Biochemist: The target is a ribbon-helix-helix protein, a CopG domain-containing protein from Hyphomicrobiales, and the binder is an 86-residue minibinder.
Target sequence: MTTKNKRGRGRPTVDSERVDTRLSRDILDGLDAYSATQEDEPGRAEAVRRIVRDWLSRRGYLKSGK
Starting binder sequence: SEEEEEEEEIEEAVEEFAKLYGKLSDEDRKQFDDFIDALGDGSEDDVEKHLRNASDAAKQAKRALLRFLRLVLKRFKKKLKKKKKQ

The two are predicted to dock like this:
């Protein structure tokens, strides 16, 4: 008799939200690399905003905001 | 050239994000600042909460932002990884 109450905490398959969350880590590595190219070394949140604003200006969205 | 094609992909992604973000209510836009802060903090749990709790429109804009950021930042990650740390 070797019946163990082995309730292996089975690892469920990856949820879709967890996959999306893992992708944010790749973004963090990229943000650090981006900030290293910037002379003022912005923080990660500032880096996101700067990247977005930079590319929006290429489409002419800058200065249209009040 | 290859660099021009990459930039066109990124410009398409930011344009899609701009369209989705521009349709958001003022409430949803204010919550977007908190989402960006969560990304910068590196809190995977907070990022997940923002995606789960967002309205459908805000969720789509947040996903578009993440896709755009991946495309842009992939270029910078490649440069760093290719260079010997220095």
């Amino acid at each position: 008799m070797t019946t163990k109450n082995k309730r292996g905490r089975g690892r469920p398959t990856v949820d879709s939200e967890r996959v999306d969350t893992r992708l944010s880590r790749d973004i963090l590595d990229g943000l650090d690399a981006y900030s290293a190219t910037q002379e003022d070394e912005p923080g990660r949140a500032e880096a996101v905003r700067r990247i977005v604003r930079d590319w929006l200006s290429r489409r002419g969205y800058l200065k249209s905001g009040k | 050239s290859e660099e021009e094609e990459e930039e066109e992909e990124i410009e398409e992604a930011v344009e899609e994000f701009a369209k989705l973000y521009g349709k958001l209510s003022d409430e949803d836009r204010k919550q977007f600042d908190d989402f960006i802060d969560a990304l910068g903090d590196g809190s995977e749990d907070d990022v997940e909460k923002h995606l789960r709790n967002a309205s459908d429109a805000a969720k789509q804009a947040k996903r578009a932002l993440l896709r755009f950021l991946r495309l842009v930042l992939k270029r910078f990650k490649k440069k760093l990884k290719k260079k010997k740390k220095q």

Structural biologist: Both the structures and the binding effects we discuss are computed: a modelled interface score, not a laboratory measurement, stands behind each one.

Biochemist: The first mutant is V14G+E48N+R63M. In the starting design, V14 on helix 1 lies against the target's W55 and L56, E48 on helix 3 rests on the target's E17, and R63 on helix 4 only grazes the target's D20. Are these changes expected to enhance affinity or reduce it?

Structural biologist: Expected to enhance it, so the triple mutant becomes the parent sequence. N48 now sits against the target's R18 and V19, and its side chain hydrogen-bonds to the backbone of V19. G14 keeps only faint contact, and M63 has no lasting one. E48 had placed an acid beside an acid, E17, so a neutral amide probably suits that spot better. The three changes came together, though, so none can claim the gain alone.

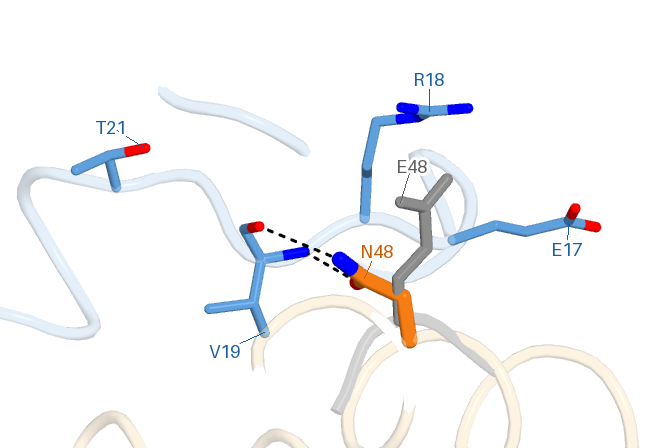
Close-up of E48N, with the old side chain in gray, the new one in orange and the target's E17, R18, V19 and T21 in blue. In every panel, a dashed line is a polar contact in that particular model; the text counts only contacts that most of the models share.

Biochemist: Next is L73Y, on helix 4. L73 nestles among the target's I27, G30 and L31. Does this mutant lose predicted affinity?

Structural biologist: Yes, and the predicted loss is large, so the parent sequence stays. Y73 leaves I27 and L31 and lies against the target's D26, D29 and G30 instead. Nearby, F76 and L80 both lose their contact with the target's T37. A likely reason is that tyrosine is too big and too polar for a greasy site that leucine fills.

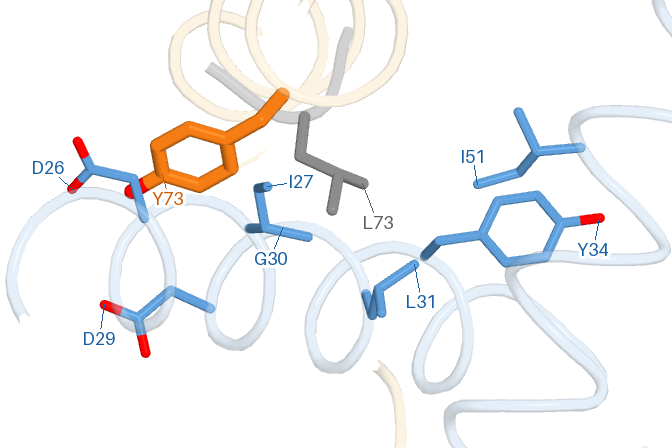
Close-up of L73Y, with the target's D26, I27, D29, G30, L31, Y34 and I51.

Biochemist: Then Q60R+M63Q, both on helix 4. Neither Q60 nor M63 has a lasting contact with the target. Which is predicted to bind more tightly, this mutant or the parent sequence?

Structural biologist: Neither; they look equivalent, and the parent sequence is kept. R60 still finds nothing on the target, and Q63 only brushes the target's E17. Residues that make so little contact probably have little influence on the interface.

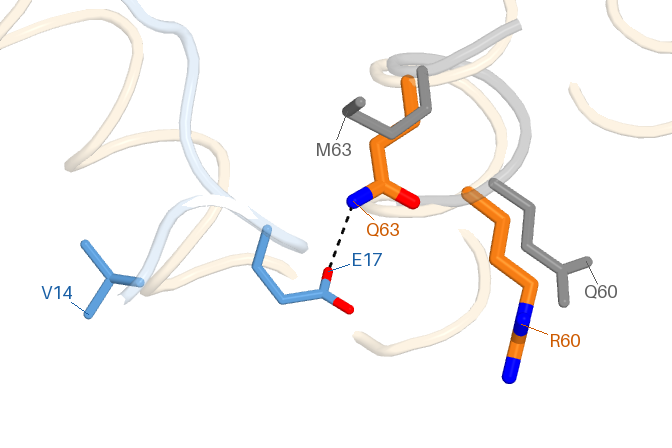
Close-up of Q60R and M63Q, with the target's V14 and E17.

Biochemist: Now D37N, on helix 2. D37 forms a salt bridge with the target's R49. What is the predicted effect on binding?

Structural biologist: Neutral. The parent sequence carries on unchanged. N37 gives up the charge pairing but still hydrogen-bonds to R49. That remaining bond may be enough, particularly as D33, one turn earlier, keeps its own salt bridge with the same arginine.

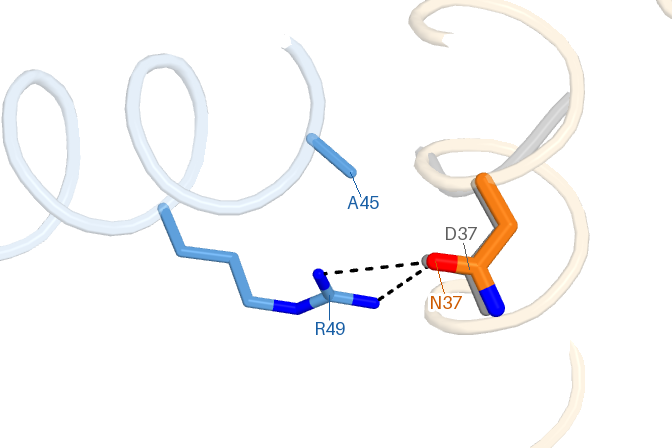
Close-up of D37N, with the target's A45 and R49.

Biochemist: The next mutant is I36L+L51F. I36 on helix 2 covers the target's A45, V48 and R49, while L51 on helix 3 has only a light touch on the target's V19. How would you describe the predicted impact?

Structural biologist: Negative, most likely, so neither change is carried forward. L36 keeps R49 but loses A45 and V48. F51 reaches the target's D20, and around it E44 loses its hydrogen bond to T21, V47 its contact with V19, and N48 its contact with R18. The larger phenyl ring may disturb its neighbours on helix 3, but the model doesn't separate its share from that of I36L.

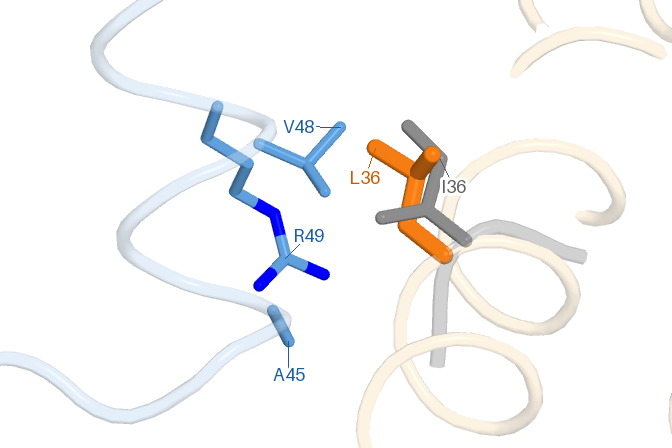
Close-up of I36L, with the target's A45, V48 and R49.

Biochemist: V72F is on helix 4, where V72 just reaches the target's I51. Is it expected to be enhancing or reducing?

Structural biologist: Expected to be enhancing, and F72 joins the parent sequence. The new side chain lies firmly against both I51 and W55 of the target. N48 loses R18, yet the prediction still improves. As this is a single change, the gain belongs to it: a larger aromatic side chain probably covers more of this nonpolar surface.

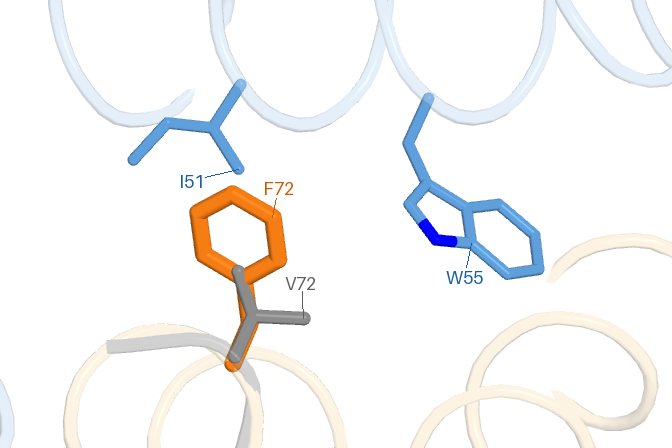
Close-up of V72F, with the target's I51 and W55.

Biochemist: Four changes come next: E8A+E15A+K59R+R70Q. On helix 1, E8 touches nothing and E15 leans on the target's Y61. On helix 4, K59 skims the target's D15 and R70 covers the target's L23. Does this mutant lose predicted affinity?

Structural biologist: No, it is predicted to gain affinity, and all four changes enter the parent sequence. R59 forms a salt bridge with the target's E17, and Q70 stays on L23 without a charge. A15 keeps only slight contact with W55 and Y61, and A8 has none. The new charge pair is a plausible contributor, but the model can't divide the credit among four changes.

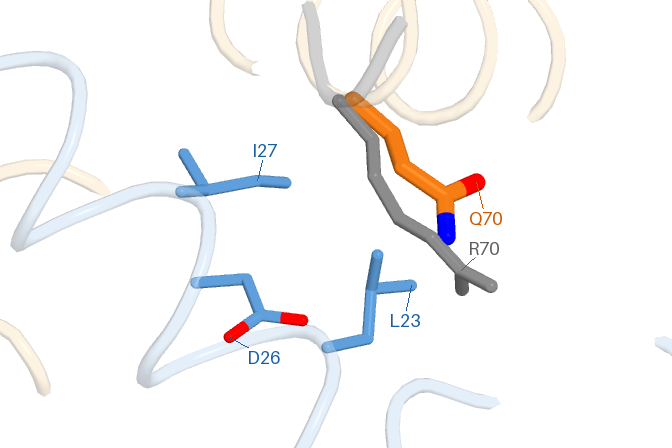
Close-up of R70Q, with the target's L23, D26 and I27.

Biochemist: G14V+Q60N+K77N puts the original valine back at 14. G14 hardly meets the target's W55 and L56, Q60 meets nothing, and K77 on helix 4 lies along the target's G30. Which is predicted to bind more tightly, the mutant or the parent sequence?

Structural biologist: The parent sequence, so it stays. V14 does regain W55 and L56, and F68 picks up V52, but N77 has only weak contact with G30 and A33. N60 remains idle. The shorter asparagine probably covers less of the target than lysine does, though the contacts alone don't settle which change does the harm.

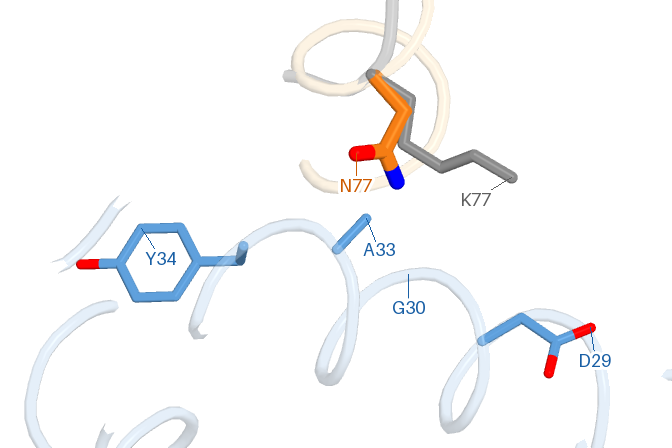
Close-up of K77N, with the target's D29, G30, A33 and Y34.

Biochemist: Now G40E+F68V. G40, at the end of helix 2, makes slight contact with the target's L28, R44 and A45. F68 on helix 4 sits against the target's I51 and W55. The predicted effect?

Structural biologist: Negative, and strongly so; the parent sequence holds. E40 does gain contacts, lying on the target's G43 and hydrogen-bonding through its side chain to the backbone of R44 and A45. But V68 loses the target altogether, the whole binder shifts, and D33 loses its backbone hydrogen bond to R49. Valine is probably too small to replace the phenyl ring, although G40E may share the blame.

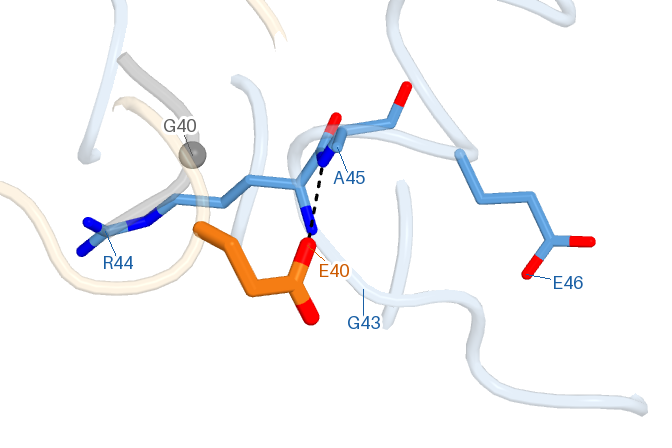
Close-up of G40E, with the old binder laid onto the new pose and the target's G43, R44, A45 and E46.

Biochemist: D33N+L39K+L51K touches helices 2 and 3. D33 holds the target's R49 through a salt bridge and a backbone hydrogen bond, L39 covers the target's I27, and L51 lies on the target's R18. How would you describe the predicted impact?

Structural biologist: Negative, most likely, and none of the three is kept. N33 loses R49 entirely, K39 leaves I27 for a loose brush with D20 and S24, and K51 only skims D20. The mutant probably suffers from giving up an acid that faces an arginine and from putting a charge where leucine met a nonpolar residue. The shares can't be separated.

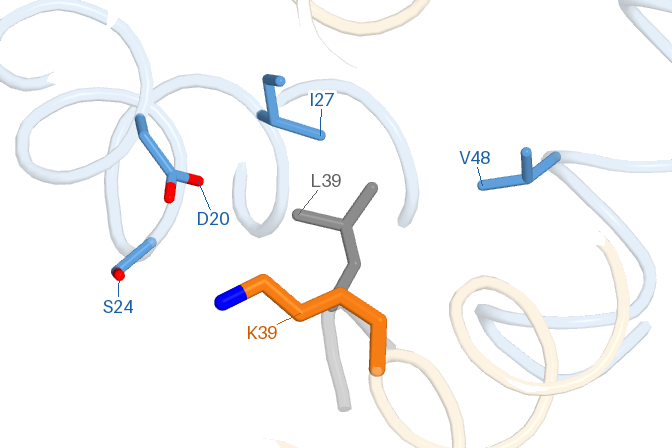
Close-up of L39K, with the target's D20, S24, I27 and V48.

Biochemist: V47Y is a single change on helix 3, where V47 rests on the target's V19. Enhancing or reducing?

Structural biologist: Expected to be reducing, so V47 remains in the parent sequence. Y47 swings to the target's S24 and gives up V19. E44 loses its contact with D20, N48 loses R18, and I10 loses W55. The tyrosine is probably too bulky to sit where valine did.

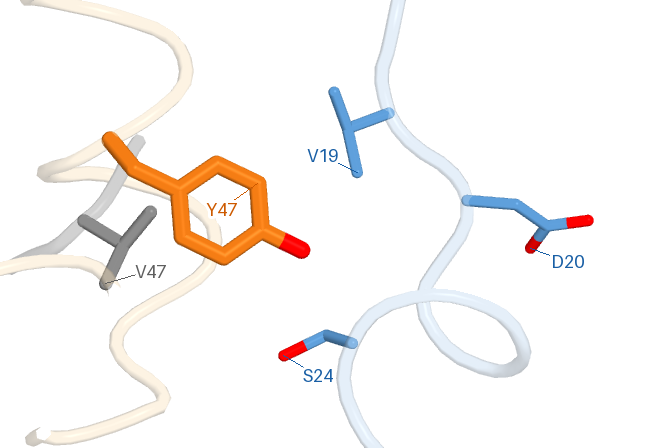
Close-up of V47Y, with the target's V19, D20 and S24.

Biochemist: The same position changes again in E44V+V47M. E44 touches the target's D20 and T21 and hydrogen-bonds to T21, while V47 is on V19 as before. Does this mutant lose predicted affinity?

Structural biologist: No, it is predicted to gain, and both changes join the parent sequence. V44 still covers D20 and T21 without the hydrogen bonds, and M47 still covers V19. The gain comes even though R59 loses its salt bridge with E17. Removing an acid from beside D20 probably relieves some repulsion, but the two changes are not tested apart.

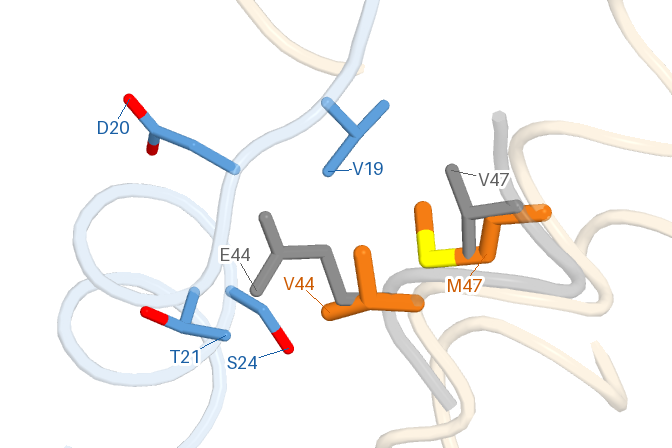
Close-up of E44V and V47M, with the target's V19, D20, T21 and S24.

Biochemist: Next, V44I+M47R+L51V+F68I. V44 lies on D20 and T21, M47 on V19, and F68 on W55, all in the target; L51 scarcely meets E17 and V19. Which is predicted to bind more tightly?

Structural biologist: The parent sequence, by a wide margin, so it stands. R47 gains a salt bridge with D20 and a hydrogen bond to S24, but I44 moves to S24, and V51 and I68 lose the target. D33 also loses its salt bridge with R49, and N48 its hold on V19. One new charge pair apparently can't repay so much lost contact, whichever change matters most.

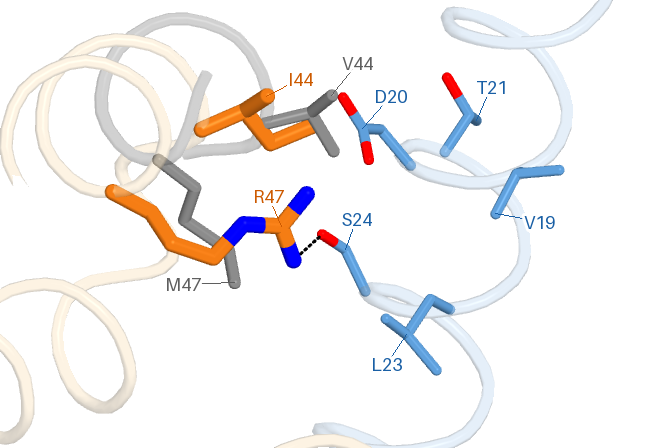
Close-up of V44I and M47R, with the target's V19, D20, T21, L23 and S24.

Biochemist: D37N returns with company in D37N+D46E+K49R. D37 has its salt bridge with the target's R49; D46 and K49 on helix 3 touch nothing. The predicted effect?

Structural biologist: Neutral, and the parent sequence stays. N37 again hydrogen-bonds to R49, while E46 and R49 of the binder remain clear of the target. Those last two keep their charge, so little change is expected from them.

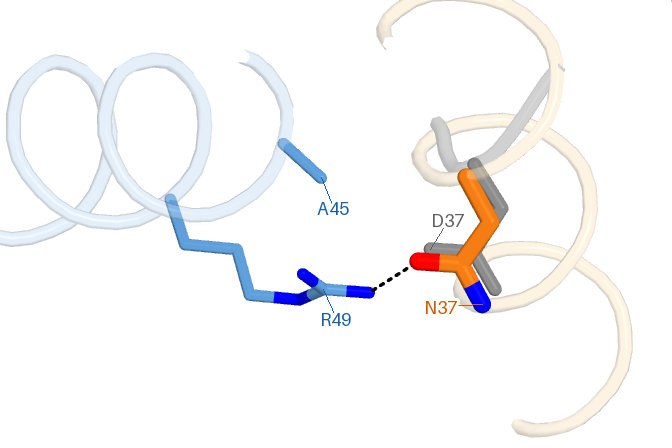
Close-up of D37N within the triple mutant, with the target's A45 and R49.

Biochemist: M47I+L65V pairs helix 3 with helix 4. M47 covers the target's V19, and L65 grazes the target's V52. How would you describe the predicted impact?

Structural biologist: Negligible, most likely, so the parent sequence is unchanged. I47 still covers V19, and V65 still grazes V52. L66 loses L23 and I27, but F68 gains V52. Isoleucine is probably close enough to methionine in its nonpolar character to serve at 47.

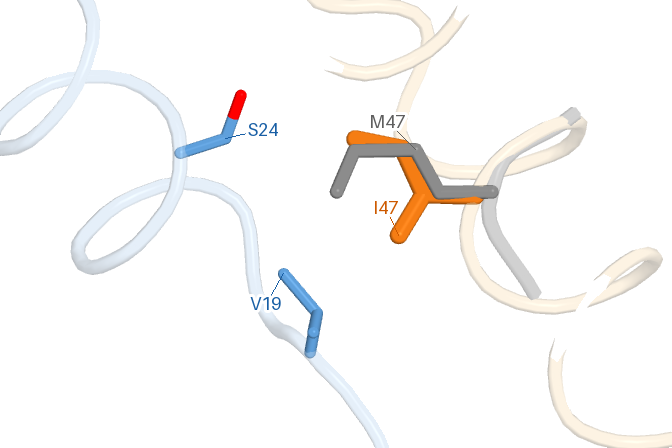
Close-up of M47I, with the target's V19 and S24.

Biochemist: And D37N alone, now in the current parent sequence, where D37 still pairs with the target's R49. Enhancing or reducing?

Structural biologist: Expected to be neither, and the parent sequence is kept. N37 exchanges the salt bridge for a hydrogen bond to R49, and K77 loses its contact with G30. As before, the hydrogen bond seems to be an adequate substitute.

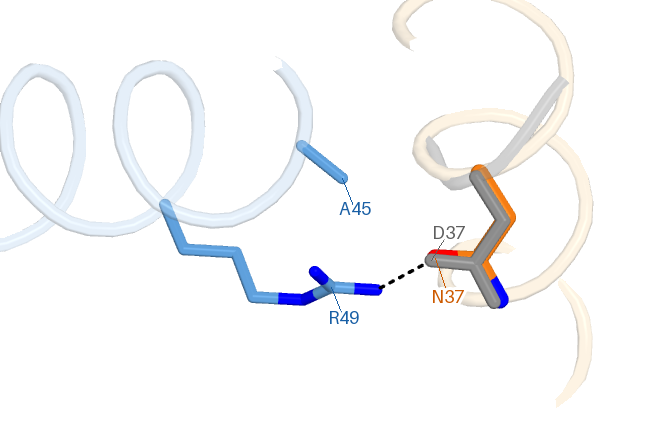
Close-up of D37N in the later parent sequence, with the target's A45 and R49.

Biochemist: Which sequence is the overall best, then?

Structural biologist: The E44V+V47M mutant, which also carries the changes kept before it. It is predicted to bind far better than the starting design.
Final binder sequence: SEEEEEEAEIEEAGAEFAKLYGKLSDEDRKQFDDFIDALGDGSVDDMNKHLRNASDAARQAKMALLRFLQLFLKRFKKKLKKKKKQ

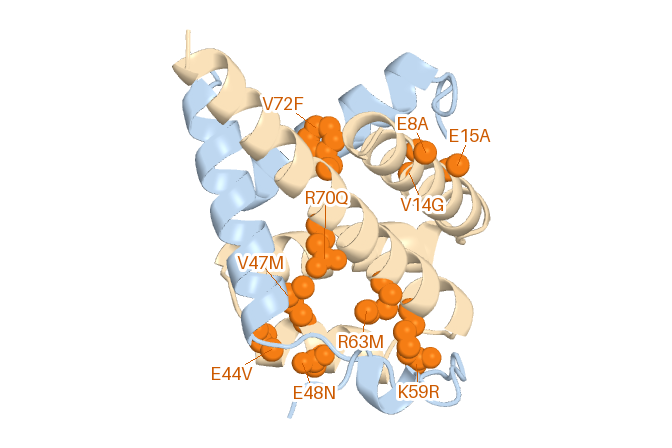
The whole final complex, with the target in pale blue, the binder in pale orange and the side chains that differ from the start as orange spheres.

Biochemist: What does this target want from a binder?

Structural biologist: Above all, the predictions favor a nonpolar face on helix 4. L66, L69 and L73 meet the target's I27, and F68 and F72 meet W55. F72 has the clearest support, as a single change. L73 should not become tyrosine, and both mutants that shrink F68 fare far worse, though always alongside other changes.

On helix 2, the predictions favor an acid at 33 facing the target's R49, whereas 37 tolerates either aspartate or asparagine. I36 and L39 are best left nonpolar, with the caution that their replacements were only tested in combinations.

On helix 3, position 47 wants a nonpolar side chain of moderate size over V19: valine, methionine and isoleucine all serve, while tyrosine does not. Valine at 44 and asparagine at 48 came in with favorable groups, which fits a preference for fewer acids near the target's D20 and E17, but neither is proven alone.

What to avoid is bulk or charge where a snug nonpolar side chain already fits. A new salt bridge or hydrogen bond is no guarantee either: E40 and R47 both gained polar contacts in mutants predicted to bind far worse.